The target was a ferritin heavy subunit-like protein from Sorex.

Target sequence: MASRLSLSEECRLALNNLASFELNVSDAYLSLALRYTDDAQIPPYIPFFEDQVEVKKEHARQFVRFLKSYRAKVSLPVIKRPDKQIWETGLEAVQTALDLEKQLDFLLQDLDTVAGRSGDTPVKDFLRVFFLKQKKNLSYLEHQVSYQKELKESGREEAEEQLPPCTLSKKPARRSRKKT

Starting binder sequence: MSEERARFNLIANFILELFGLDPSDPDSDDFTPESFLNAVEFIRQQFGDSGAAEFIERFRRLRSA

Co-folded model of the target and the binder:
């Protein structure tokens, strides 16, 4: 049958939704970078959040440029600005980031499925790099959530003298033994 | 920079880019009075009347350069 010279409507809508959501994720990382506070120490995640503001902004631009390359209509974004204004712990901050990245991953997978069904092969090719970036971010954030949960549990059990995870990576000093 | 200012810059600049203020793009004529008014109202909903006024001023400067 005749191949399409333009994107399917379903892909166009999903690409617009993704451009909008990428911008929302950038906006969320901006809030995380500016509002996350750790009273005792320099917050360890701020450089990551700041980097992701720019990364997600650029991704939103890439989705828009992709739509324009097919002369597809680009919609105004939908800004969703609901909820938490301040994050006081590292666990809260990285959990928020992880949830956003999981939702982004779901939307990317949905578009990939739609593009396969509609025969929009250039869309599937375009998505490959985003899946790679998602894999890295999801892996990092899942590890950080697990780490922060372990720290929280250890703080609650502080009197139980758990074996330290690693106090010294070195060999013990060897002493010759004196046998009596 | 305040968070509201940083957020305005992020979103307002993205919307300005949607109007194809890119001289290397031959389809940069996506501008229409209706789409501009919709963009202004979108910014107003997020950032109020003062944000809309600033957005309009930025747009005018970019168009007049």
């Amino acid at each position: 049958m005749a191949s399409r010279l333009s994107l399917s409507e379903e892909c166009r809508l999903a690409l617009n939704n993704l451009a909008s959501f990428e911008l929302n994720v950038s906006d969320a990382y901006l809030s995380l970078a500016l509002r996350y506070t750790d009273d005792a120490q320099i917050p360890p995640y701020i450089p990551f959040f700041e980097d992701q503001v720019e990364v997600k902004k650029e991704h939103a631009r890439q989705f828009v440029r992709f739509l324009k390359s097919y002369r597809a209509k680009v919609s105004l974004p939908v800004i969703k600005r609901p909820d938490k204004q301040i994050w006081e712990t590292g666990l809260e901050a990285v959990q928020t980031a992880l949830d956003l990245e999981k939702q982004l991953d779901f939307l990317l997978q949905d578009l990939d499925t739609v593009a396969g069904r509609s025969g929009d092969t250039p869309v599937k090719d375009f998505l490959r790099v985003f899946f790679l970036k998602q894999k890295k971010n999801l892996s990092y954030l899942e590890h950080q959530v697990s780490y922060q949960k372990e720290l929280k549990e250890s703080g609650r059990e502080e009197a139980e003298e758990q074996l330290p995870p690693c106090t010294l990576s070195k060999k013990p000093a060897r002493r010759s033994r004196k046998k009596t | 920079m305040s968070e509201e200012r940083a957020r305005f810059n992020l979103i307002a600049n993205f919307i300005l880019e949607l109007f194809g203020l890119d001289p290397s793009d031959p389809d940069s004529d996506d501008f229409t009075p209706e789409s501009f008014l919709n963009a202004v109202e979108f910014i107003r909903q997020q950032f109020g009347d003062s944000g809309a006024a600033e957005f309009i001023e930025r747009f005018r400067r970019l168009r007049s350069a």

All structures and binding outcomes were computed, not measured.

## Variant 1

In F14Q/L18M/D25Y/Q46E, the original Phe14 had packed on target Leu23, Ala60, Arg61 and Val64, and Leu18 on Val64. Asp25 and Gln46 had contributed little. The variant was predicted to bind far less avidly than the starting design. The pose shifted, and although Glu46 paired with target Arg81, binder Glu3 lost its salt bridge to Arg35. Polar Gln14 probably suited its largely hydrophobic patch poorly.

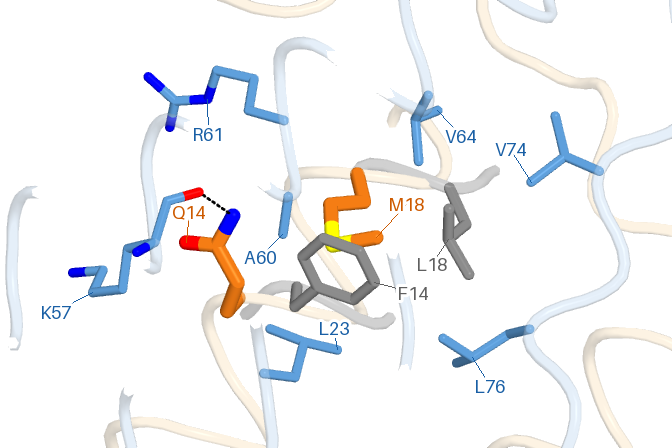
L18M and F14Q (old side chains gray, new orange) are shown with target Leu23, Lys57 and Val64 (blue). These views use one predicted model apiece and draw its polar contacts as dashes; the description keeps to bonds found in a majority of the models.

## Variant 2

R7L/F14L/L18F/D30Y replaced Arg7, which formed a salt bridge with target Asp27, along with the hydrophobic Phe14 and Leu18 and the peripheral Asp30. The set was computed to be strongly unfavorable for binding. No reliable pose emerged, leaving the lost salt bridge as only one possible cause.

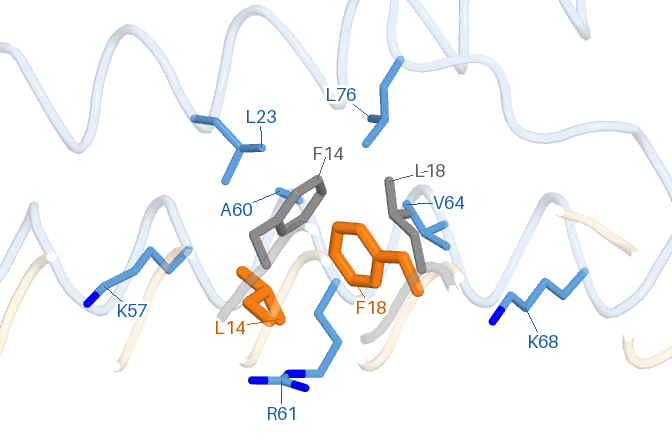
L18F and F14L are shown with target Leu23, Arg61 and Val64.

## Variant 3

D30A/S35T/N38S altered residues with little contact: Asp30 grazed target Lys68, Asn38 grazed Leu76, and Ser35 had no steady partner. The predicted verdict was essentially no change. In a shifted pose, the new residues hydrogen-bonded to the backbone of target Val74 and Leu76, but lost packing elsewhere may have offset this.

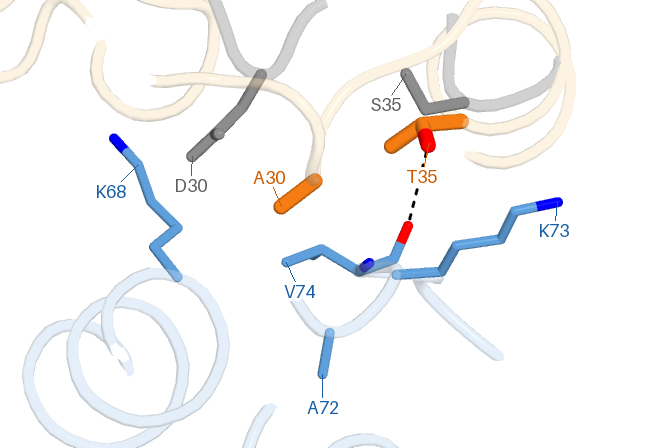
D30A and S35T are shown with target Lys68 and Val74, the old binder superposed on the new pose.

## Variant 4

E17D/D25T/Q46L changed Glu17, which packed and formed a salt bridge with target Arg61, the unengaged Asp25, and Gln46, which brushed Ile79. In the model, the variant seemed to bind less strongly than the running best, still the starting design. The shorter Asp17 kept the salt bridge without the packing, while Leu46 met target Arg81 and binder Arg7 stopped packing there. The cause remained unclear.

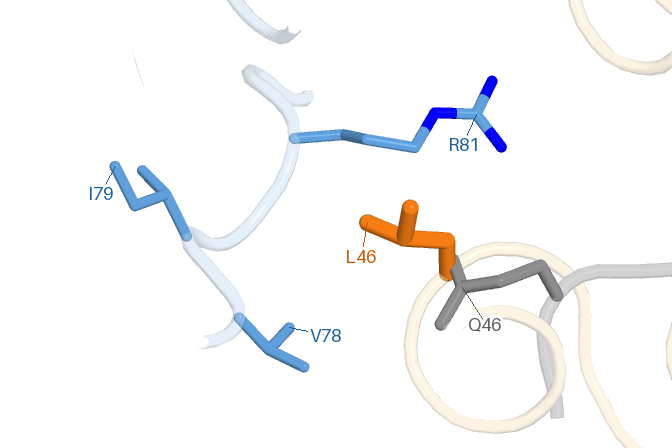
Q46L is shown with target Val78, Ile79 and Arg81.

## Variant 5

L18M/S35T/Q46Y replaced Leu18, which lay against target Val64, and the largely unengaged Ser35 and Gln46. The variant was predicted to bind more avidly and became the running best. Met18 preserved the earlier contacts and Thr35 added none, whereas Tyr46 hydrogen-bonded to target Asn24 and Asp27 and packed on Arg81. A ring tipped with a hydroxyl plausibly suited this polar patch, although the substitution was not tested alone.

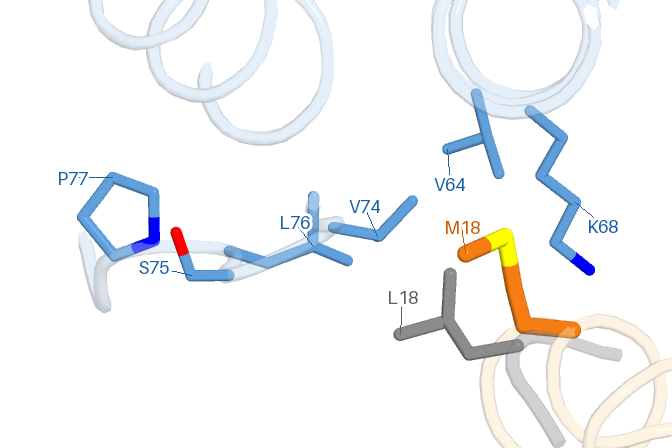
L18M is shown with target Val64, Lys68 and Leu76.

## Variant 6

R7Y/F42Y/Q45L/Y46L changed Arg7 and Tyr46, both partners of target Asp27, and Phe42 and Gln45, both resting on Val78. The combination was modelled as highly unfavorable. Tyr7 still packed on Asp27 but could not pair with its charge, and Leu46 made no hydrogen bonds. Leaving this acidic target residue without its polar partners was the likely cost.

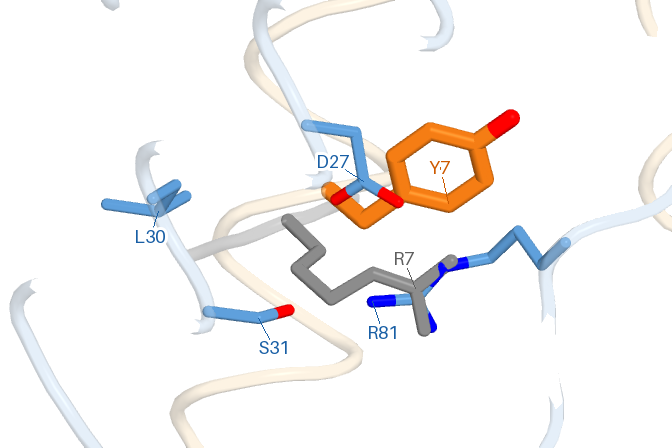
R7Y is shown with target Asp27, Leu30 and Arg81.

## Variant 7

In L10N/S24E/N38S, only Leu10 had been steadily engaged, packing on target Ser26, Asp27, Leu30, Val53 and Lys57. The expected effect on binding was negligible. Asn10 hydrogen-bonded to Ser26 and Lys57, and Ser38 to the backbone of target Leu76. Polar bonds apparently made up for reduced packing at position 10.

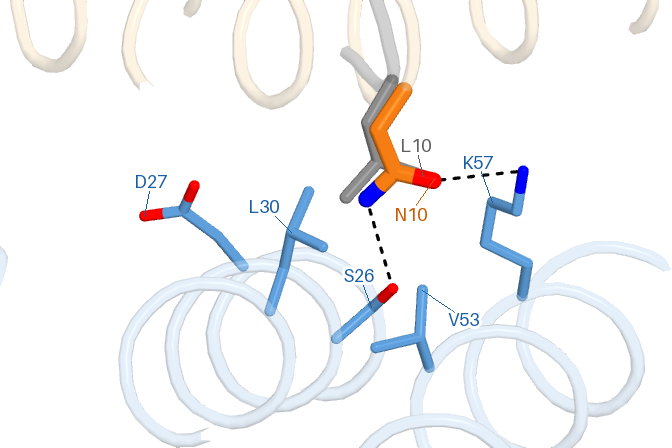
L10N is shown with target Ser26, Leu30 and Lys57.

## Variant 8

E3L/I15R/E17N/Q45E replaced Glu3 and Glu17, the salt-bridge partners of target Arg35 and Arg61, plus Ile15 near Leu76 and Gln45 on Val78. Predicted binding appeared much weaker than for the running best. Both salt bridges disappeared, and binder Met18 moved off target Val64. Placing charged Arg15 and Glu45 against hydrophobic residues may also have been costly.

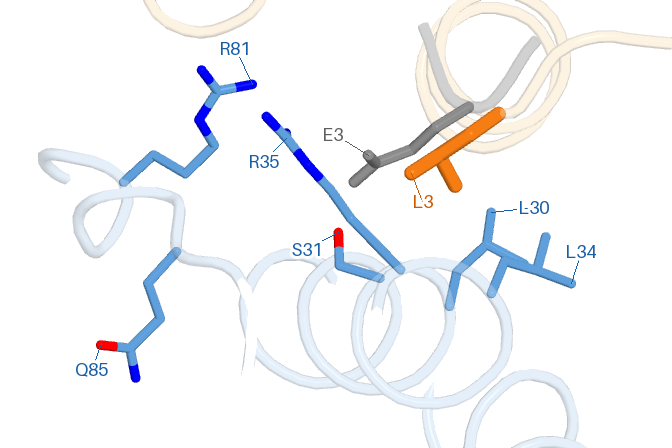
E3L is shown with target Ser31, Leu34 and Arg35.

## Variant 9

R7L/E17Q/F42H/Y46L altered Arg7 and Tyr46 at target Asp27, Glu17 at Arg61, and Phe42 at Leu76 and Val78. The variant was expected to bind far less avidly than the running best. The model gave no dependable pose, but the result was consistent with variant 6, which also stripped Asp27 of these partners.

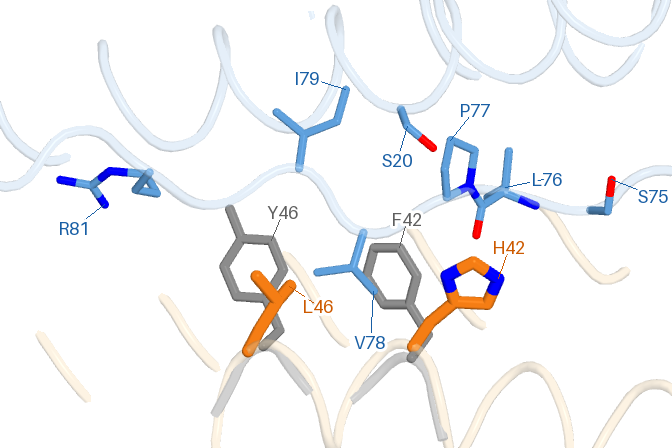
F42H and Y46L are shown with target Leu76, Val78 and Arg81, the variant superposed on the earlier pose.

## Variant 10

A6V/L10N/F42Y/I56V changed Ala6, which skimmed target Leu30 and Leu34, the well-packed Leu10 and Phe42, and the noncontacting Ile56. The set was predicted to be unfavorable. Val6 reached Leu30, but Asn10 held only a hydrogen bond to target Lys57, and Tyr42 traded Leu76 for Leu23. Since L10N had been tolerated in variant 7, its companions were the likelier cause.

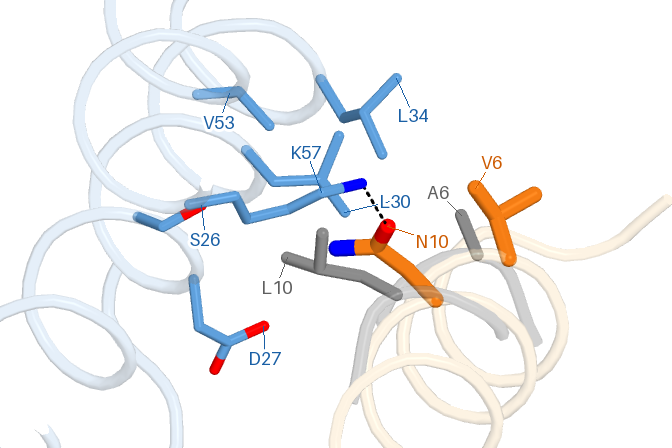
L10N and A6V are shown with target Leu30, Leu34 and Lys57.

## Variant 11

L10M/F14I/I15R/Q45K replaced Leu10 and Phe14, which shared target Lys57, along with Ile15 near Leu76 and Gln45 on Val78. The computed verdict was severe impairment. With no credible pose, contacts could not explain it, though charges at positions 15 and 45 had also accompanied the decline in variant 8.

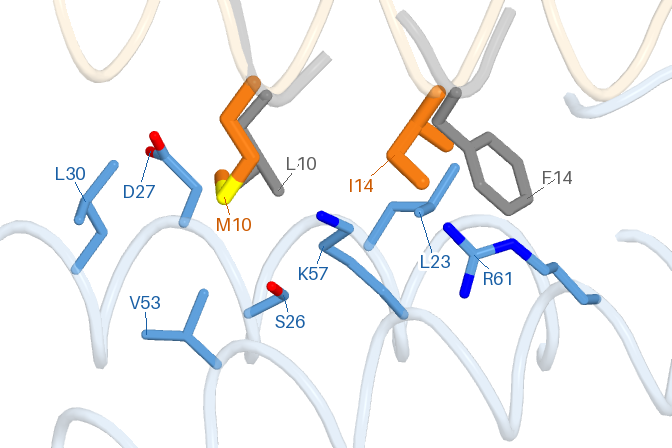
L10M and F14I are shown with target Leu23, Lys57 and Arg61.

## Variant 12

A6R/L10N/I11L/F14V altered the first helix. Ala6 had skimmed target Leu34, Leu10 and Phe14 had packed around Lys57, and Ile11 had touched Leu23 and Asp27. In the model, this variant appeared to bind more strongly, and it became the running best. Arg6 packed on Leu34, Asn10 hydrogen-bonded to Ser26 and Lys57, and Leu11 kept the existing contacts. The smaller Val14 released Leu23, which binder Ile15 now reached. The helix may have seated better as a whole, but no single substitution could be credited.

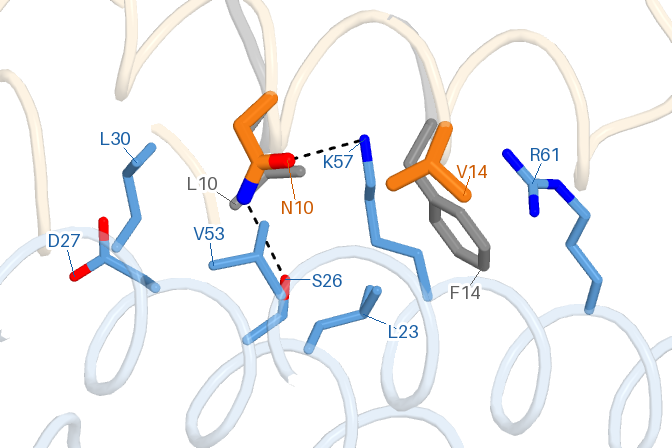
L10N and F14V are shown with target Leu23, Ser26, Lys57 and Arg61.

## Variant 13

R7A/D30G/F42E removed Arg7 from target Asp27 and Ser31, Asp30 from Lys68, and Phe42 from Ser20, Leu23, Asn24 and Val78. The variant was predicted to bind much less avidly than the running best. It could not be placed reliably, plausibly because a salt bridge was deleted and a charge replaced a packed aromatic ring.

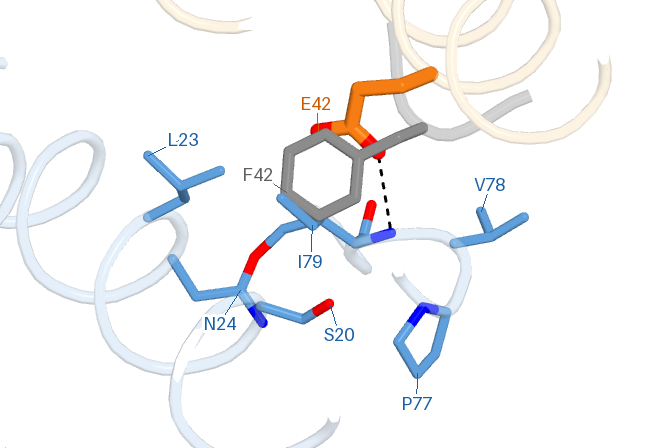
F42E is shown with target Leu23, Asn24 and Val78.

## Variant 14

E17A/S28T/D30E changed Glu17, paired with target Arg61, and the loop residues Ser28 and Asp30 beside Lys68. The set was computed to be roughly neutral. The salt bridge and both loop contacts vanished, suggesting that they were dispensable here and that earlier declines involving position 17 may have arisen elsewhere.

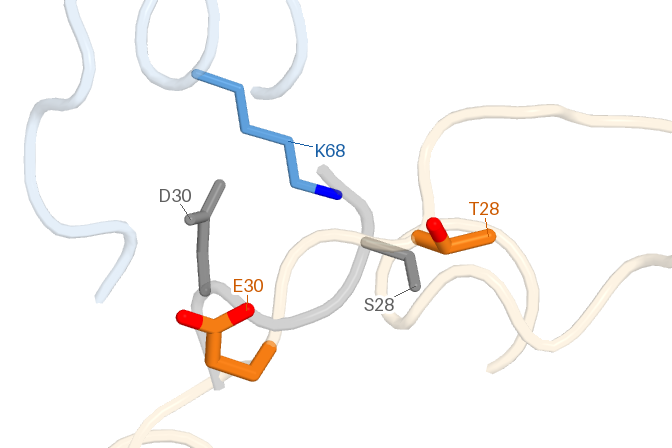
D30E and S28T are shown with target Lys68.

## Variant 15

E34D/N38S/S64A replaced Glu34, paired with target Lys73, Asn38, bonded to the Ser75 backbone, and the unengaged Ser64. No appreciable change in binding was predicted. Asp34 kept the salt bridge and Ser38 bonded to the backbone of target Leu76 instead, so this loop apparently accepted alternative polar partners.

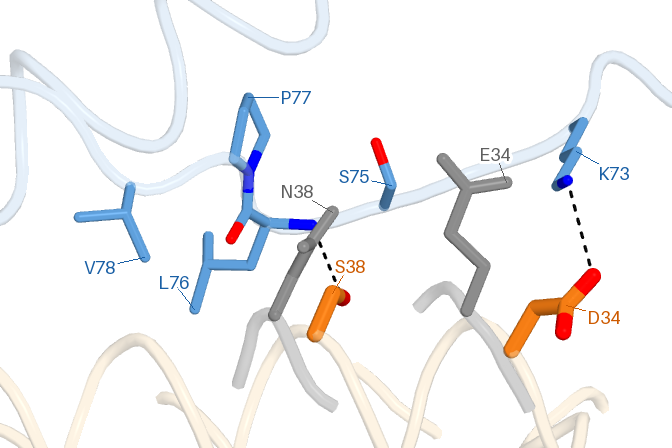
N38S and E34D are shown with target Lys73, Ser75 and Leu76.

## Variant 16

E34D/N38S/I56V again replaced the partners of target Lys73 and Ser75, this time with the noncontacting Ile56. Modelled binding seemed about as strong as for the running best. Asp34 and Ser38 behaved as before, and binder Gln45 lost its hydrogen bonds to target Arg81 without evident cost. The tolerance of I56V left A6V and F42Y as the main suspects in variant 10.

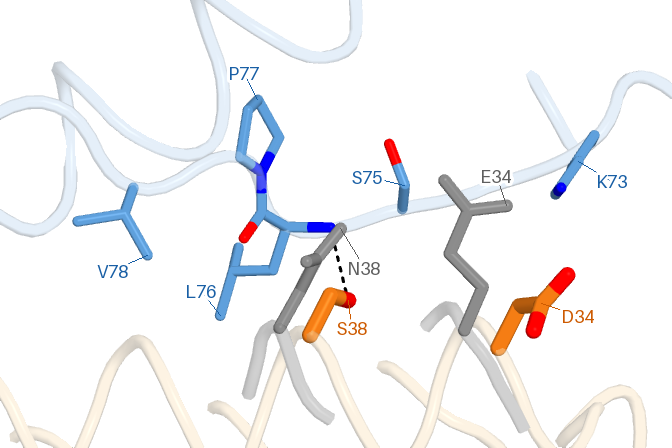
N38S and E34D are shown with target Lys73, Leu76 and Val78.

## Variant 17

R6Y/N10K/N38A replaced Arg6 on target Leu34, Asn10 at Ser26 and Lys57, and Asn38 at Ser75. The variant was expected to bind far less avidly than the running best. Tyr6 packed on target Leu30 and Lys10 paired with Glu54, but the hydrogen bonds of both asparagines were lost, as were polar contacts of binder Glu34 and Gln45. The new salt bridges probably could not compensate.

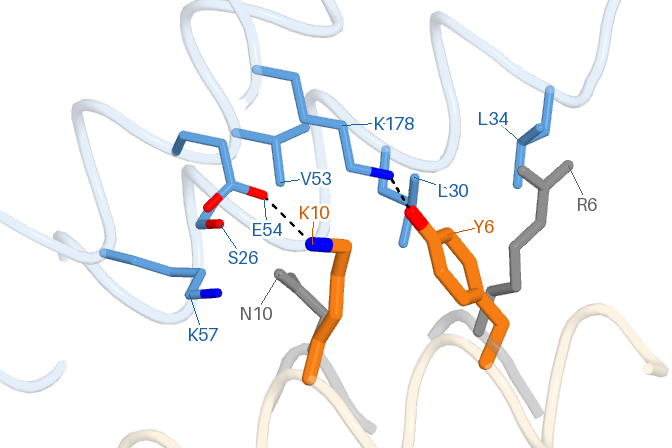
N10K and R6Y are shown with target Leu30, Glu54 and Lys57.

## Final design and target preferences

Variant 12 was the best overall. It carried A6R/L10N/I11L/F14V/L18M/S35T/Q46Y and was predicted to bind far better than the starting design, with a confidently modelled interface.

Final binder sequence: MSEERRRFNNLANVILEMFGLDPSDPDSDDFTPETFLNAVEFIRQYFGDSGAAEFIERFRRLRSA

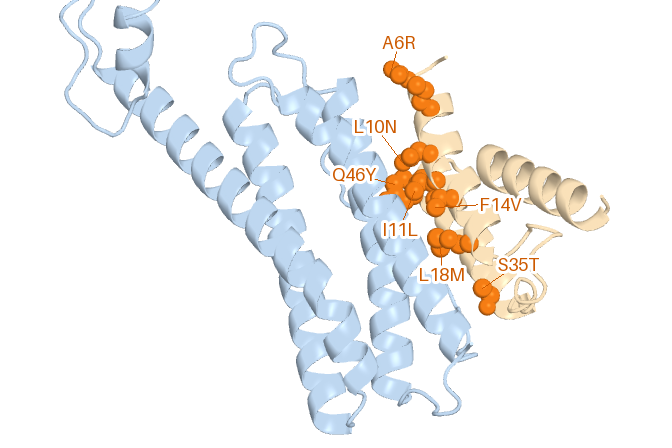
The final complex is shown with the target pale blue, the binder pale orange and the substituted side chains as orange spheres.

Although substitutions were only tested in groups, the predictions favored polar partners around target Asp27: binder Arg7 for its charge and Tyr46 for packing and hydrogen bonding to nearby Asn24. Every variant lacking Arg7 fared much worse. Position 10 suited a compact side chain, either Asn bonding to target Ser26 and Lys57 or Leu packing there, and Arg6 was accepted on target Leu34.

Hydrophobic binder residues were favored at positions 11, 14, 15, 18 and 42, covering target Leu23, Val64, Leu76, Val78 and the stems of Lys57 and Arg61. Position 14 showed no simple size rule, as Phe and Val were accommodated while variants with Leu, Ile or Gln did poorly. Positions 17, 30, 34 and 38 tolerated some change, and extra hydrogen bonds to the target loop brought no clear predicted gain.

The predictions argued against replacing binder Arg7, Phe42, Gln45 or Tyr46, placing a charge at position 15, or putting a long side chain at position 10.